The site on this FeoA domain-containing protein from Arsenicicoccus posed a mixed chemical problem. Acidic and basic side chains lay among small hydrophobic ones, so an antibody Fv had to cover nonpolar surface without leaving nearby charges short of partners or water. The structures and outcomes described here are unverified predictions from a structural model, not measurements.

Target sequence: MPSLEDRVPLGSAPLRAPARVVEVVAAAAPRRRLAELGLRPGAVVQARSRTSGGGRVVAVDGSRIALDRATVSGLIVELADAELADVELTDVEGSAR

Starting Fv: VH: EVQLQESGPSLVKPSQTLSLTCSVTGDSITSQAWSWIRKFPGNKLEYMGYISRSGGTYYHPSLKSRISITRDTSKNQHYLQLSSVTTEDTATYYCANSNLEYWGEGTLVTVSA VL: DIVLTQSPATLSVTPGDSVSLSCRASQSIQTLLHWYQQKSHESPRLLIKYAQFSESGIPSRFSGSGSGTDFTLSINSVETEDFGMYFCQQSFEKPYTFGGGTKLEIK

Modelled complex:
Amino acid sequence: MPSLEDRVPLGSAPLRAPARVVEVVAAAAPRRRLAELGLRPGAVVQARSRTSGGGRVVAVDGSRIALDRATVSGLIVELADAELADVELTDVEGSAR
Amino acid sequence: EVQLQESGPSLVKPSQTLSLTCSVTGDSITSQAWSWIRKFPGNKLEYMGYISRSGGTYYHPSLKSRISITRDTSKNQHYLQLSSVTTEDTATYYCANSNLEYWGEGTLVTVSA
Amino acid sequence: DIVLTQSPATLSVTPGDSVSLSCRASQSIQTLLHWYQQKSHESPRLLIKYAQFSESGIPSRFSGSGSGTDFTLSINSVETEDFGMYFCQQSFEKPYTFGGGTKLEIK
Repeated sequence: MPSLEDRVPLGSAPLRAPARVVEVVAAAAPRRRLAELGLRPGAVVQARSRTSGGGRVVAVDGSRIALDRATVSGLIVELADAELADVELTDVEGSAR
Repeated sequence: EVQLQESGPSLVKPSQTLSLTCSVTGDSITSQAWSWIRKFPGNKLEYMGYISRSGGTYYHPSLKSRISITRDTSKNQHYLQLSSVTTEDTATYYCANSNLEYWGEGTLVTVSA
Repeated sequence: DIVLTQSPATLSVTPGDSVSLSCRASQSIQTLLHWYQQKSHESPRLLIKYAQFSESGIPSRFSGSGSGTDFTLSINSVETEDFGMYFCQQSFEKPYTFGGGTKLEIK
């Protein structure tokens, strides 16, 4: 059964699962700051690892950014297939799924 | 603002195919998935399925042999067909967007001899 | 399929009361739980998404909480326009399912 376009908070997404941001639920100022980091609707992202306190290290635009639990709870993503992740999010670490 | 409107017959005879149209304005139907949901008498809601951005489909397992969701991107419409209906398919049918944020007004379809 | 059990089935209140509506999932659904209001002769209206986030335009008296299996919709100081049906819905696992609803009615 194809599972395209399931929507989850990034904090609930599987690690190393490719995803596309569909909504940023935050107040205007934090939302602008996230957009400046590349975290806006349409962006392709991947949660790479956990941080203490329930946050995530997130790959976006070739960079890695540490986001706290509150932020990743409001970043709503659609899960994408592995091919999207391999092309757009792979850096020096390679895929370890 | 996205708006959705269901249309189609309100009365369908048993064994026939129920056919409904969802007309979408304020967004392209290729921008996201579009869903069908129905509400039975007695307030039971059932998620029926969707058509994705790419045109792929998902159907509720109990409906899989009878349901078809399609679209016409030039008309900005998507469609529900449910074959071999029985009186148990009597419900109000809604179309909605992918995260069920925007809903159509709903259309009551009665299946009766 | 994931069963969502809403309680109580009916909640009779006076305007101005504060109330809590419960939704319990048959297995963990993390935070992928959404709340809808449906008044007579209207379509469902999304109130709360992902357990805790209000949809745009929803009055601040509505709030959601919970994760895992136990979720709550809270209405602080119920207003007359709040009476109607409330449904929870999970998007953790297909088929997506709805709860049986709670009817909020005037005492």

Binder residues are labelled VH or VL and numbered sequentially along each chain, and unlabelled residues belong to the target. Each variant was made from, and compared with, the best design up to that point, called the parent.

## Variant 1: VH 52 and 99, VL 32 and 50

This variant had asparagine in place of VH Ser52, aspartate in place of both VH Asn99 and VL Leu32, and phenylalanine in place of VL Tyr50. The VH residues had grazed Glu5 and Arg7, respectively. Both VL residues had rested on Val8 and Pro9, and the tyrosine also on Arg7 and Ile76.

By the model, the variant was far less likely to bind, and it was discarded. It had no reliable placement on the target. A carboxylate against nonpolar Val8 and Pro9 was a plausible cost, though no change was isolated.

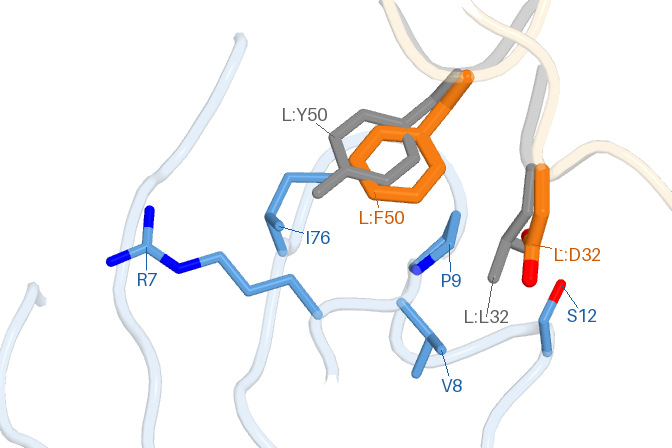
Phenylalanine in place of VL Tyr50 and aspartate in place of VL Leu32 are overlaid on the parent's pose near Arg7, Val8, Pro9 and Ile76, with old side chains gray, new ones orange and target residues blue. Only one of the repeated predictions is pictured each time, with dashes for its possible hydrogen bonds; the text goes by what most predictions agree on, which may be fewer bonds.

## Variant 2: VH 53, VL 30, 91 and 94

The changes were lysine in place of VH Arg53, aspartate in place of VL Gln30, asparagine in place of VL Ser91 and arginine in place of VL Lys94. VH Arg53 had formed salt bridges with Glu5 and Glu78, and VL Lys94 with Asp6. VL Gln30 had hydrogen-bonded to Ser12, while VL Ser91 had no lasting contact.

The predicted likelihood of binding was essentially unchanged, and the parent was kept. VH Lys53 preserved the Glu78 bridge and a backbone hydrogen bond to Glu5, and VL Arg94 traded Asp6 for a hydrogen bond and packing with Ser3. VL Asp30 only brushed Ser12, as VL Asn91 did Asp6 and Arg7. Conserving the positive charges may have cushioned the losses.

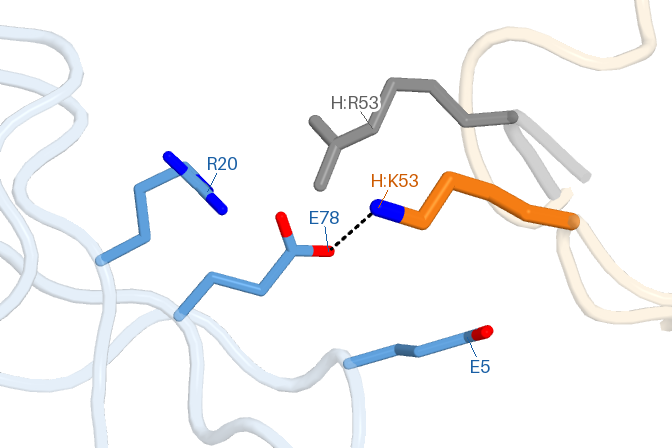
Lysine in place of VH Arg53 is shown with Glu5, Arg20 and Glu78.

## Variant 3: VL 32

Phenylalanine was put in place of VL Leu32, which had lain against Val8 and Pro9. This made binding much less likely in the model, and the change was dropped. No dependable complex emerged. Since the position remained hydrophobic, the ring was probably too bulky or rigid for the space.

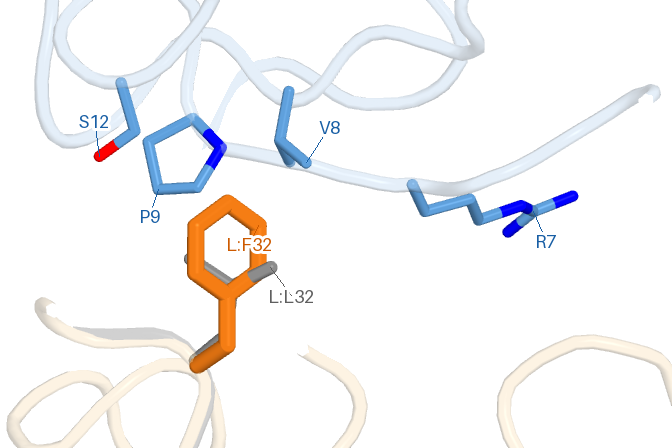
Phenylalanine in place of VL Leu32 is overlaid on the parent's pose beside Val8 and Pro9.

## Variant 4: VH 33, 50 and 99, VL 94

This variant carried valine in place of VH Ala33, glutamate in place of VH Tyr50, and arginine in place of both VH Asn99 and VL Lys94. The alanine had lightly touched Glu5, the tyrosine Ser3 and Leu4, and the asparagine Arg7. The lysine had paired with Asp6.

The model judged it far less likely to bind and could not place it reliably, so the parent stood. Like charges may have contributed, with glutamate approaching an acidic stretch and VH Arg99 approaching Arg7.

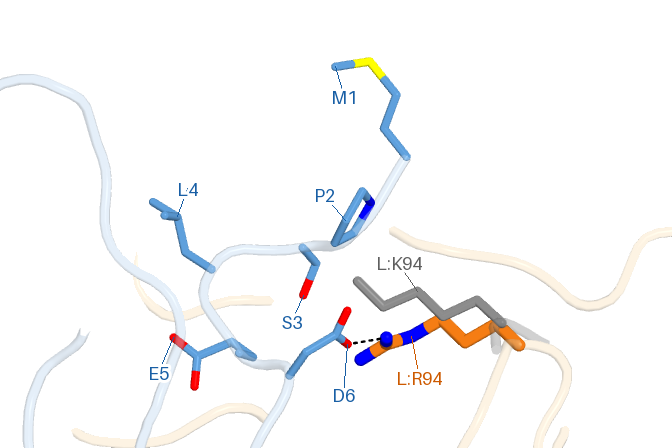
Arginine in place of VL Lys94 is shown with target residues Met1 through Asp6.

## Variant 5: VH 99, VL 30, 50 and 53

Alanine went in place of VH Asn99, asparagine in place of VL Gln30, tryptophan in place of VL Tyr50 and tyrosine in place of VL Phe53. VH Asn99 had skimmed Arg7, and VL Gln30 had bonded to Ser12. VL Tyr50 had covered Arg7 through Pro9 and Ile76, and VL Phe53 had covered Val25, Ser73 and Gly74.

Binding was predicted to be much less likely, and none of the changes was kept. The binding geometry was uncertain. Enlarging both rings could have crowded the hydrophobic patch, but the other changes could not be excluded.

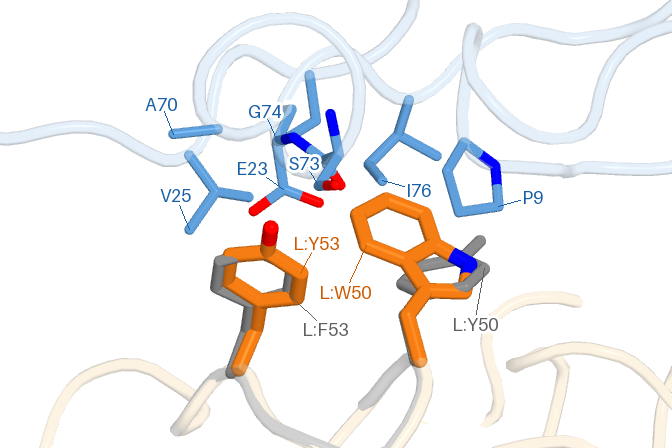
Tryptophan in place of VL Tyr50 and tyrosine in place of VL Phe53 are overlaid on the parent's pose near Pro9, Val25, Ser73, Gly74 and Ile76.

## Variant 6: VL 94

The sole change was threonine in place of VL Lys94, the salt-bridge partner of Asp6. The resulting Fv was far less likely to bind, by the model, and was set aside without a settled pose. Arginine had been tolerated in variant 2 even without that bridge, suggesting a need for a long, positive side chain more than for one exact pairing.

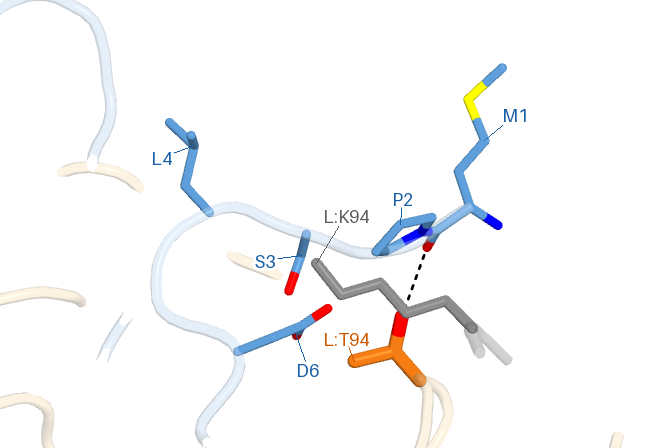
Threonine in place of VL Lys94 is shown near Ser3, Leu4 and Asp6.

## Variant 7: VH 52 and 58, VL 31 and 91

This variant combined arginine in place of VH Ser52, serine in place of VL Thr31, and leucine in place of both VH Tyr58 and VL Ser91. VH Ser52 had just reached Glu5, and VL Thr31 Pro9 and Ser12. The others had made no persistent contact.

The modelled likelihood of binding fell sharply, and the parent was retained. No trustworthy pose was found, and the faint original contacts did not explain the loss.

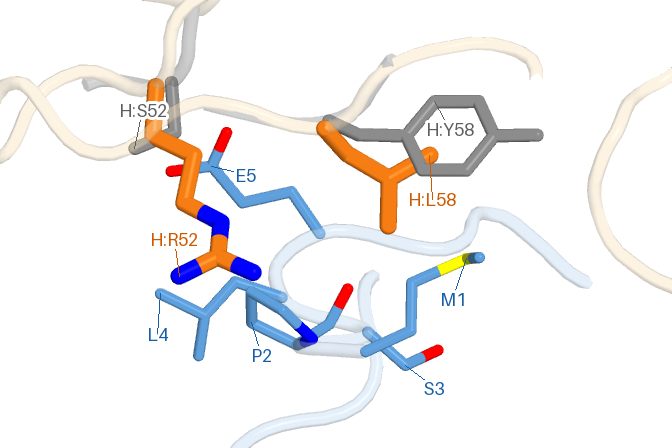
Arginine in place of VH Ser52 and leucine in place of VH Tyr58 are overlaid on the parent's pose beside Met1 through Glu5.

## Variant 8: VH 98, VL 50, 53 and 96

Glutamate was put in place of VH Ser98, methionine in place of VL Tyr50, tyrosine in place of VL Phe53 and arginine in place of VL Tyr96. VH Ser98 had hydrogen-bonded to Arg7 and VL Tyr96 to Asp6, while the other rings had covered the surface around Pro9, Ile76 and Val25.

This variant was computed to be much less likely to bind and was dropped. Although the new charges looked complementary to Arg7 and Asp6, no clear complex formed. Disturbed aromatic packing was one possible cause among several.

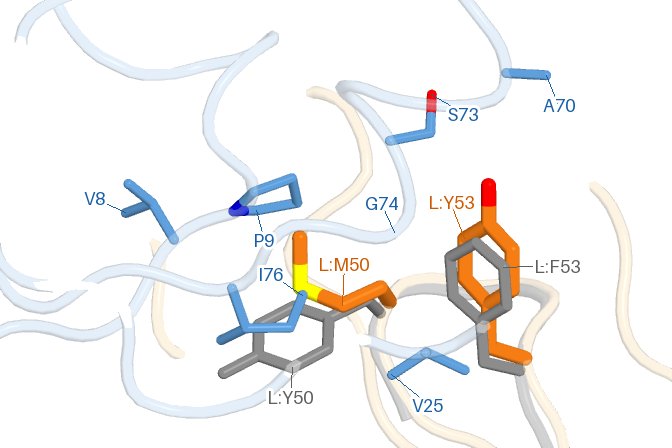
Methionine in place of VL Tyr50 and tyrosine in place of VL Phe53 are overlaid on the parent's pose near Val8, Pro9, Val25 and Ile76.

## Variant 9: VH 33, 53 and 100, VL 30

The changes were tyrosine in place of both VH Ala33 and VH Arg53, methionine in place of VH Leu100 and aspartate in place of VL Gln30. The alanine had grazed Glu5, the arginine had bridged Glu5 and Glu78, and the glutamine had bonded to Ser12. The leucine had no regular partner.

Binding became far less likely, by the model, so the parent stayed. The pose was unresolved. Removing the positive charge beside the target's glutamates probably hurt, and the added rings may have crowded Glu5.

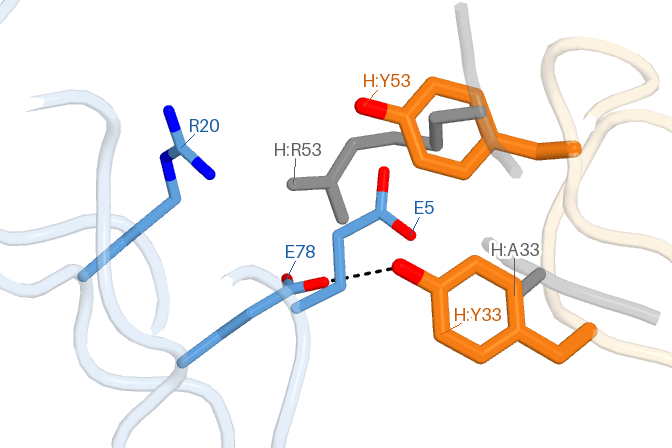
Tyrosines in place of VH Arg53 and VH Ala33 are shown with Glu5, Arg20 and Glu78.

## Variant 10: VL 91

Glutamate went in place of VL Ser91, which had not consistently touched the target. The model found this variant much less likely to bind and gave it no firm placement, and it was discarded. Lost contacts could not explain this. Because asparagine had been tolerated in variant 2, the extra length or a partly buried charge may have been responsible.

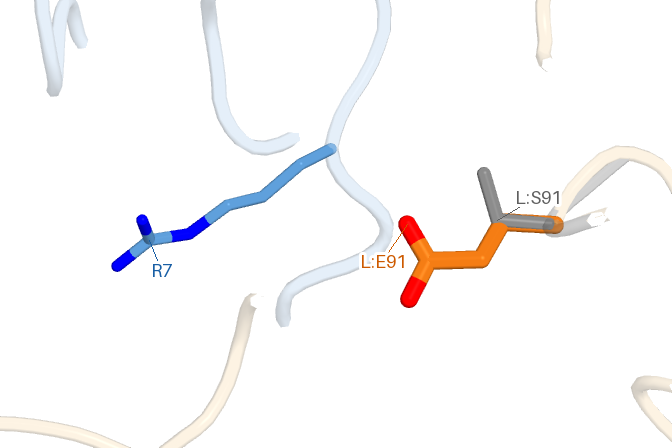
Glutamate in place of VL Ser91 is overlaid on the parent's pose near Arg7.

## Variant 11: VH 53 and 54, VL 30 and 50

This variant had lysine in place of VH Arg53, arginine in place of VH Ser54, glutamate in place of VL Gln30 and phenylalanine in place of VL Tyr50. VH Arg53 had engaged Glu5 and Glu78, and VH Ser54 had brushed Glu5. VL Gln30 had bonded to Ser12, and VL Tyr50 had lain across Arg7, Val8, Pro9 and Ile76.

By the model it was more likely to bind, and it became the parent. VH Arg54 now rested against Leu84. VH Lys53 lost the Glu5 salt bridge but kept the backbone hydrogen bond there and the Glu78 bridge, while VL Glu30 and VL Phe50 preserved their predecessors' contacts. The reach to Leu84 may have helped, though no change was tested alone.

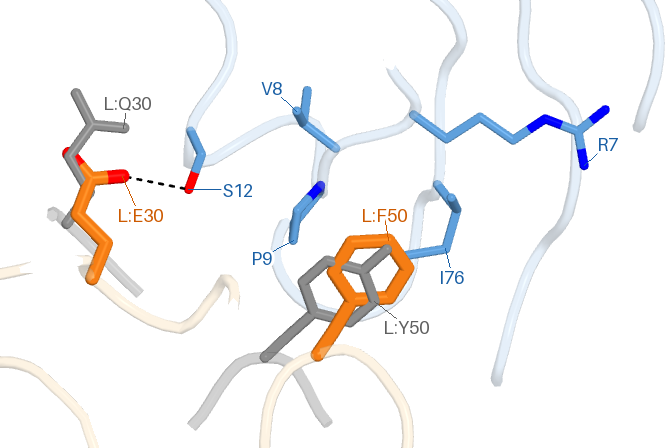
Phenylalanine in place of VL Tyr50 and glutamate in place of VL Gln30 are shown with Arg7, Val8, Pro9, Ser12 and Ile76.

## Variant 12: VH 54 and 56, VL 31 and 53

Leucine was put in place of VH Arg54, serine in place of VH Gly56, glutamate in place of VL Thr31 and aspartate in place of VL Phe53. The arginine had leaned on Leu84, and the phenylalanine on Val25, Ser73 and Gly74. The threonine had skimmed Pro9 and Ser12, and the glycine had no stable contact.

Predicted binding was far less likely, and variant 11 remained the parent. No convincing pose was obtained. Exchanging a ring for a carboxylate beside Val25 was a likely contributor, though not an isolated one.

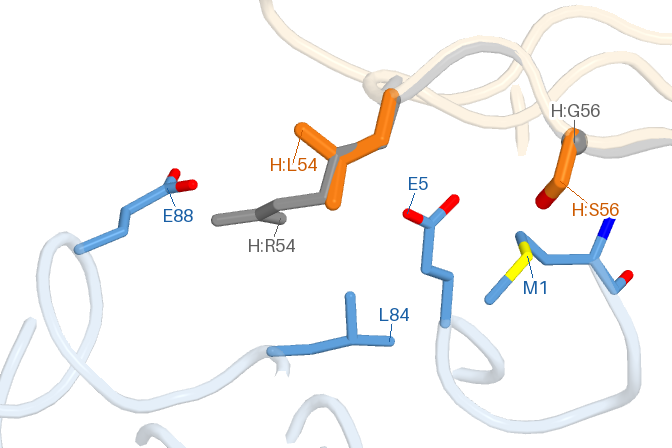
Leucine in place of VH Arg54 and serine in place of VH Gly56 are overlaid on the parent's pose near Met1, Glu5, Leu84 and Glu88.

## Variant 13: VH 52

The only change was isoleucine in place of VH Ser52, which had grazed Glu5. It made the Fv far more likely to bind in the model and was carried forward. VH Ile52 packed against Leu4 and Glu5, VH Tyr50 gained a hydrogen bond to Asp6, and VH Arg54 gained a backbone hydrogen bond to Glu5. The branched nonpolar side chain probably filled a gap and steadied its neighbours against the target.

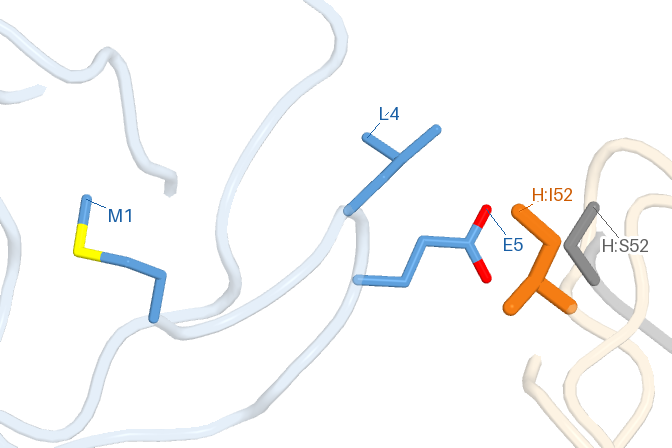
Isoleucine in place of VH Ser52 is shown with Met1, Leu4 and Glu5.

## Variant 14: VH 99

Aspartate went in place of VH Asn99, which had lightly touched Arg7. The model rated binding much less likely, so variant 13 stayed the parent. Despite the nearby positive charge, no well-defined complex resulted. The two side chains are similar in shape, so the likely cost was stripping water from a carboxylate that could not pair well with Arg7.

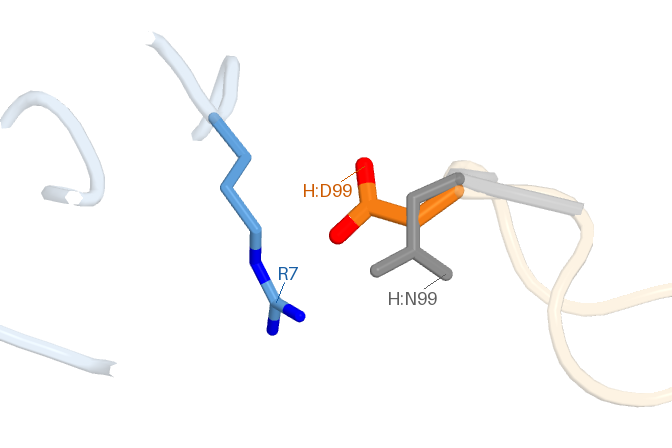
Aspartate in place of VH Asn99 is overlaid on the parent's pose beside Arg7.

## Variant 15: VH 29 and 52, VL 50 and 94

This variant carried valine in place of VH Ile29, serine in place of VH Ile52, tyrosine in place of VL Phe50 and arginine in place of VL Lys94. VH Ile29 had no lasting contact, whereas VH Ile52 had sat against Leu4 and Glu5. VL Phe50 had covered Arg7 through Pro9 and Ile76, and VL Lys94 had engaged Ser3 and Asp6.

It was far less likely to bind, by the model, and was not kept. The pose shifted, VH Ser52 scarcely reached Glu5, and the hydrogen bonds gained in variant 13 disappeared. VL Tyr50 bonded to the Arg7 backbone but left Val8, while VL Arg94 held the lysine's contacts. Given variant 13, losing the isoleucine at VH 52 was the most plausible cause.

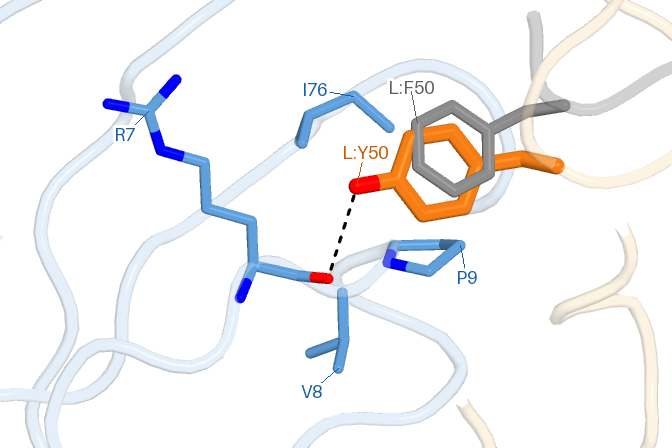
Tyrosine in place of VL Phe50 is shown with Arg7, Val8, Pro9 and Ile76.

## Variant 16: VH 99 and 101, VL 93 and 96

The changes were serine in place of VH Asn99, tyrosine in place of VH Glu101, and histidine in place of both VL Glu93 and VL Tyr96. Both VH residues had brushed Arg7. VL Tyr96 had hydrogen-bonded to Asp6, and VL Glu93 had no regular partner.

Binding was more likely, by the model, and all four changes were kept. VH Ser99 still grazed Arg7, while VH Tyr101 and VL His96 made no sustained contact. VL His93 just reached Met1, and the unchanged VL Phe92 now packed against Met1 and Pro2. That packing may have outweighed the lost hydrogen bond, but no single change could be credited.

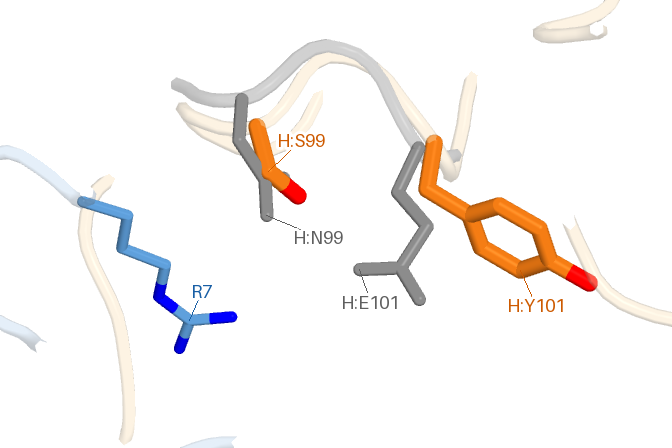
Serine in place of VH Asn99 and tyrosine in place of VH Glu101 are shown with Arg7.

## The final design and the site's preferences

Variant 16 was the best design overall, combining the changes of variants 11, 13 and 16. By the model, it was far more likely to bind than the starting Fv, and its interface was predicted with confidence.

Final Fv: VH: EVQLQESGPSLVKPSQTLSLTCSVTGDSITSQAWSWIRKFPGNKLEYMGYIIKRGGTYYHPSLKSRISITRDTSKNQHYLQLSSVTTEDTATYYCANSSLYYWGEGTLVTVSA VL: DIVLTQSPATLSVTPGDSVSLSCRASQSIETLLHWYQQKSHESPRLLIKFAQFSESGIPSRFSGSGSGTDFTLSINSVETEDFGMYFCQQSFHKPHTFGGGTKLEIK

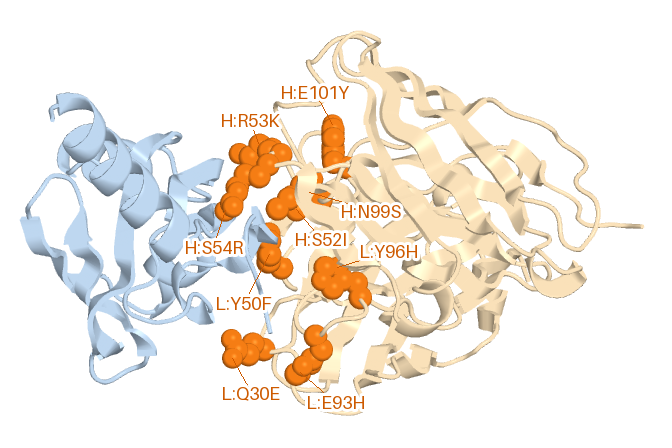
The whole final complex is shown with the target pale blue, the binder pale orange and the side chains that differ from the start as orange spheres.

On VH, the predictions favored a branched hydrophobic residue against Leu4 and Glu5, and VH Ile52 was the only gain traced to a single change. Beside it they favored long, positive side chains. VH Lys53 paired with Glu78, VH Arg54 paired with Asp81 and lay against Leu84, and both made backbone hydrogen bonds to Glu5. Asp6 was met by a hydrogen bond from VH Tyr50 and the charge of VL Lys94.

On VL, the favored design covered the nonpolar surface with VL Leu32 on Val8 and Pro9, VL Phe50 on those residues and Ile76, VL Phe53 on Val25, and VL Phe92 on Met1 and Pro2. VL Glu30 supplied a hydrogen bond to Ser12, and VL Lys49 a salt bridge to Glu23.

Single changes argued against phenylalanine at VL 32, a short neutral residue at VL 94, and acids at VL 91 or VH 99, even with Arg7 nearby. Less conclusively, combined changes argued against acids on the hydrophobic patch, larger rings there, and loss of the positive charge at VH 53 or VH 54. Overall, the predictions favored closely fitted nonpolar side chains, with positive ones reaching the target's acids.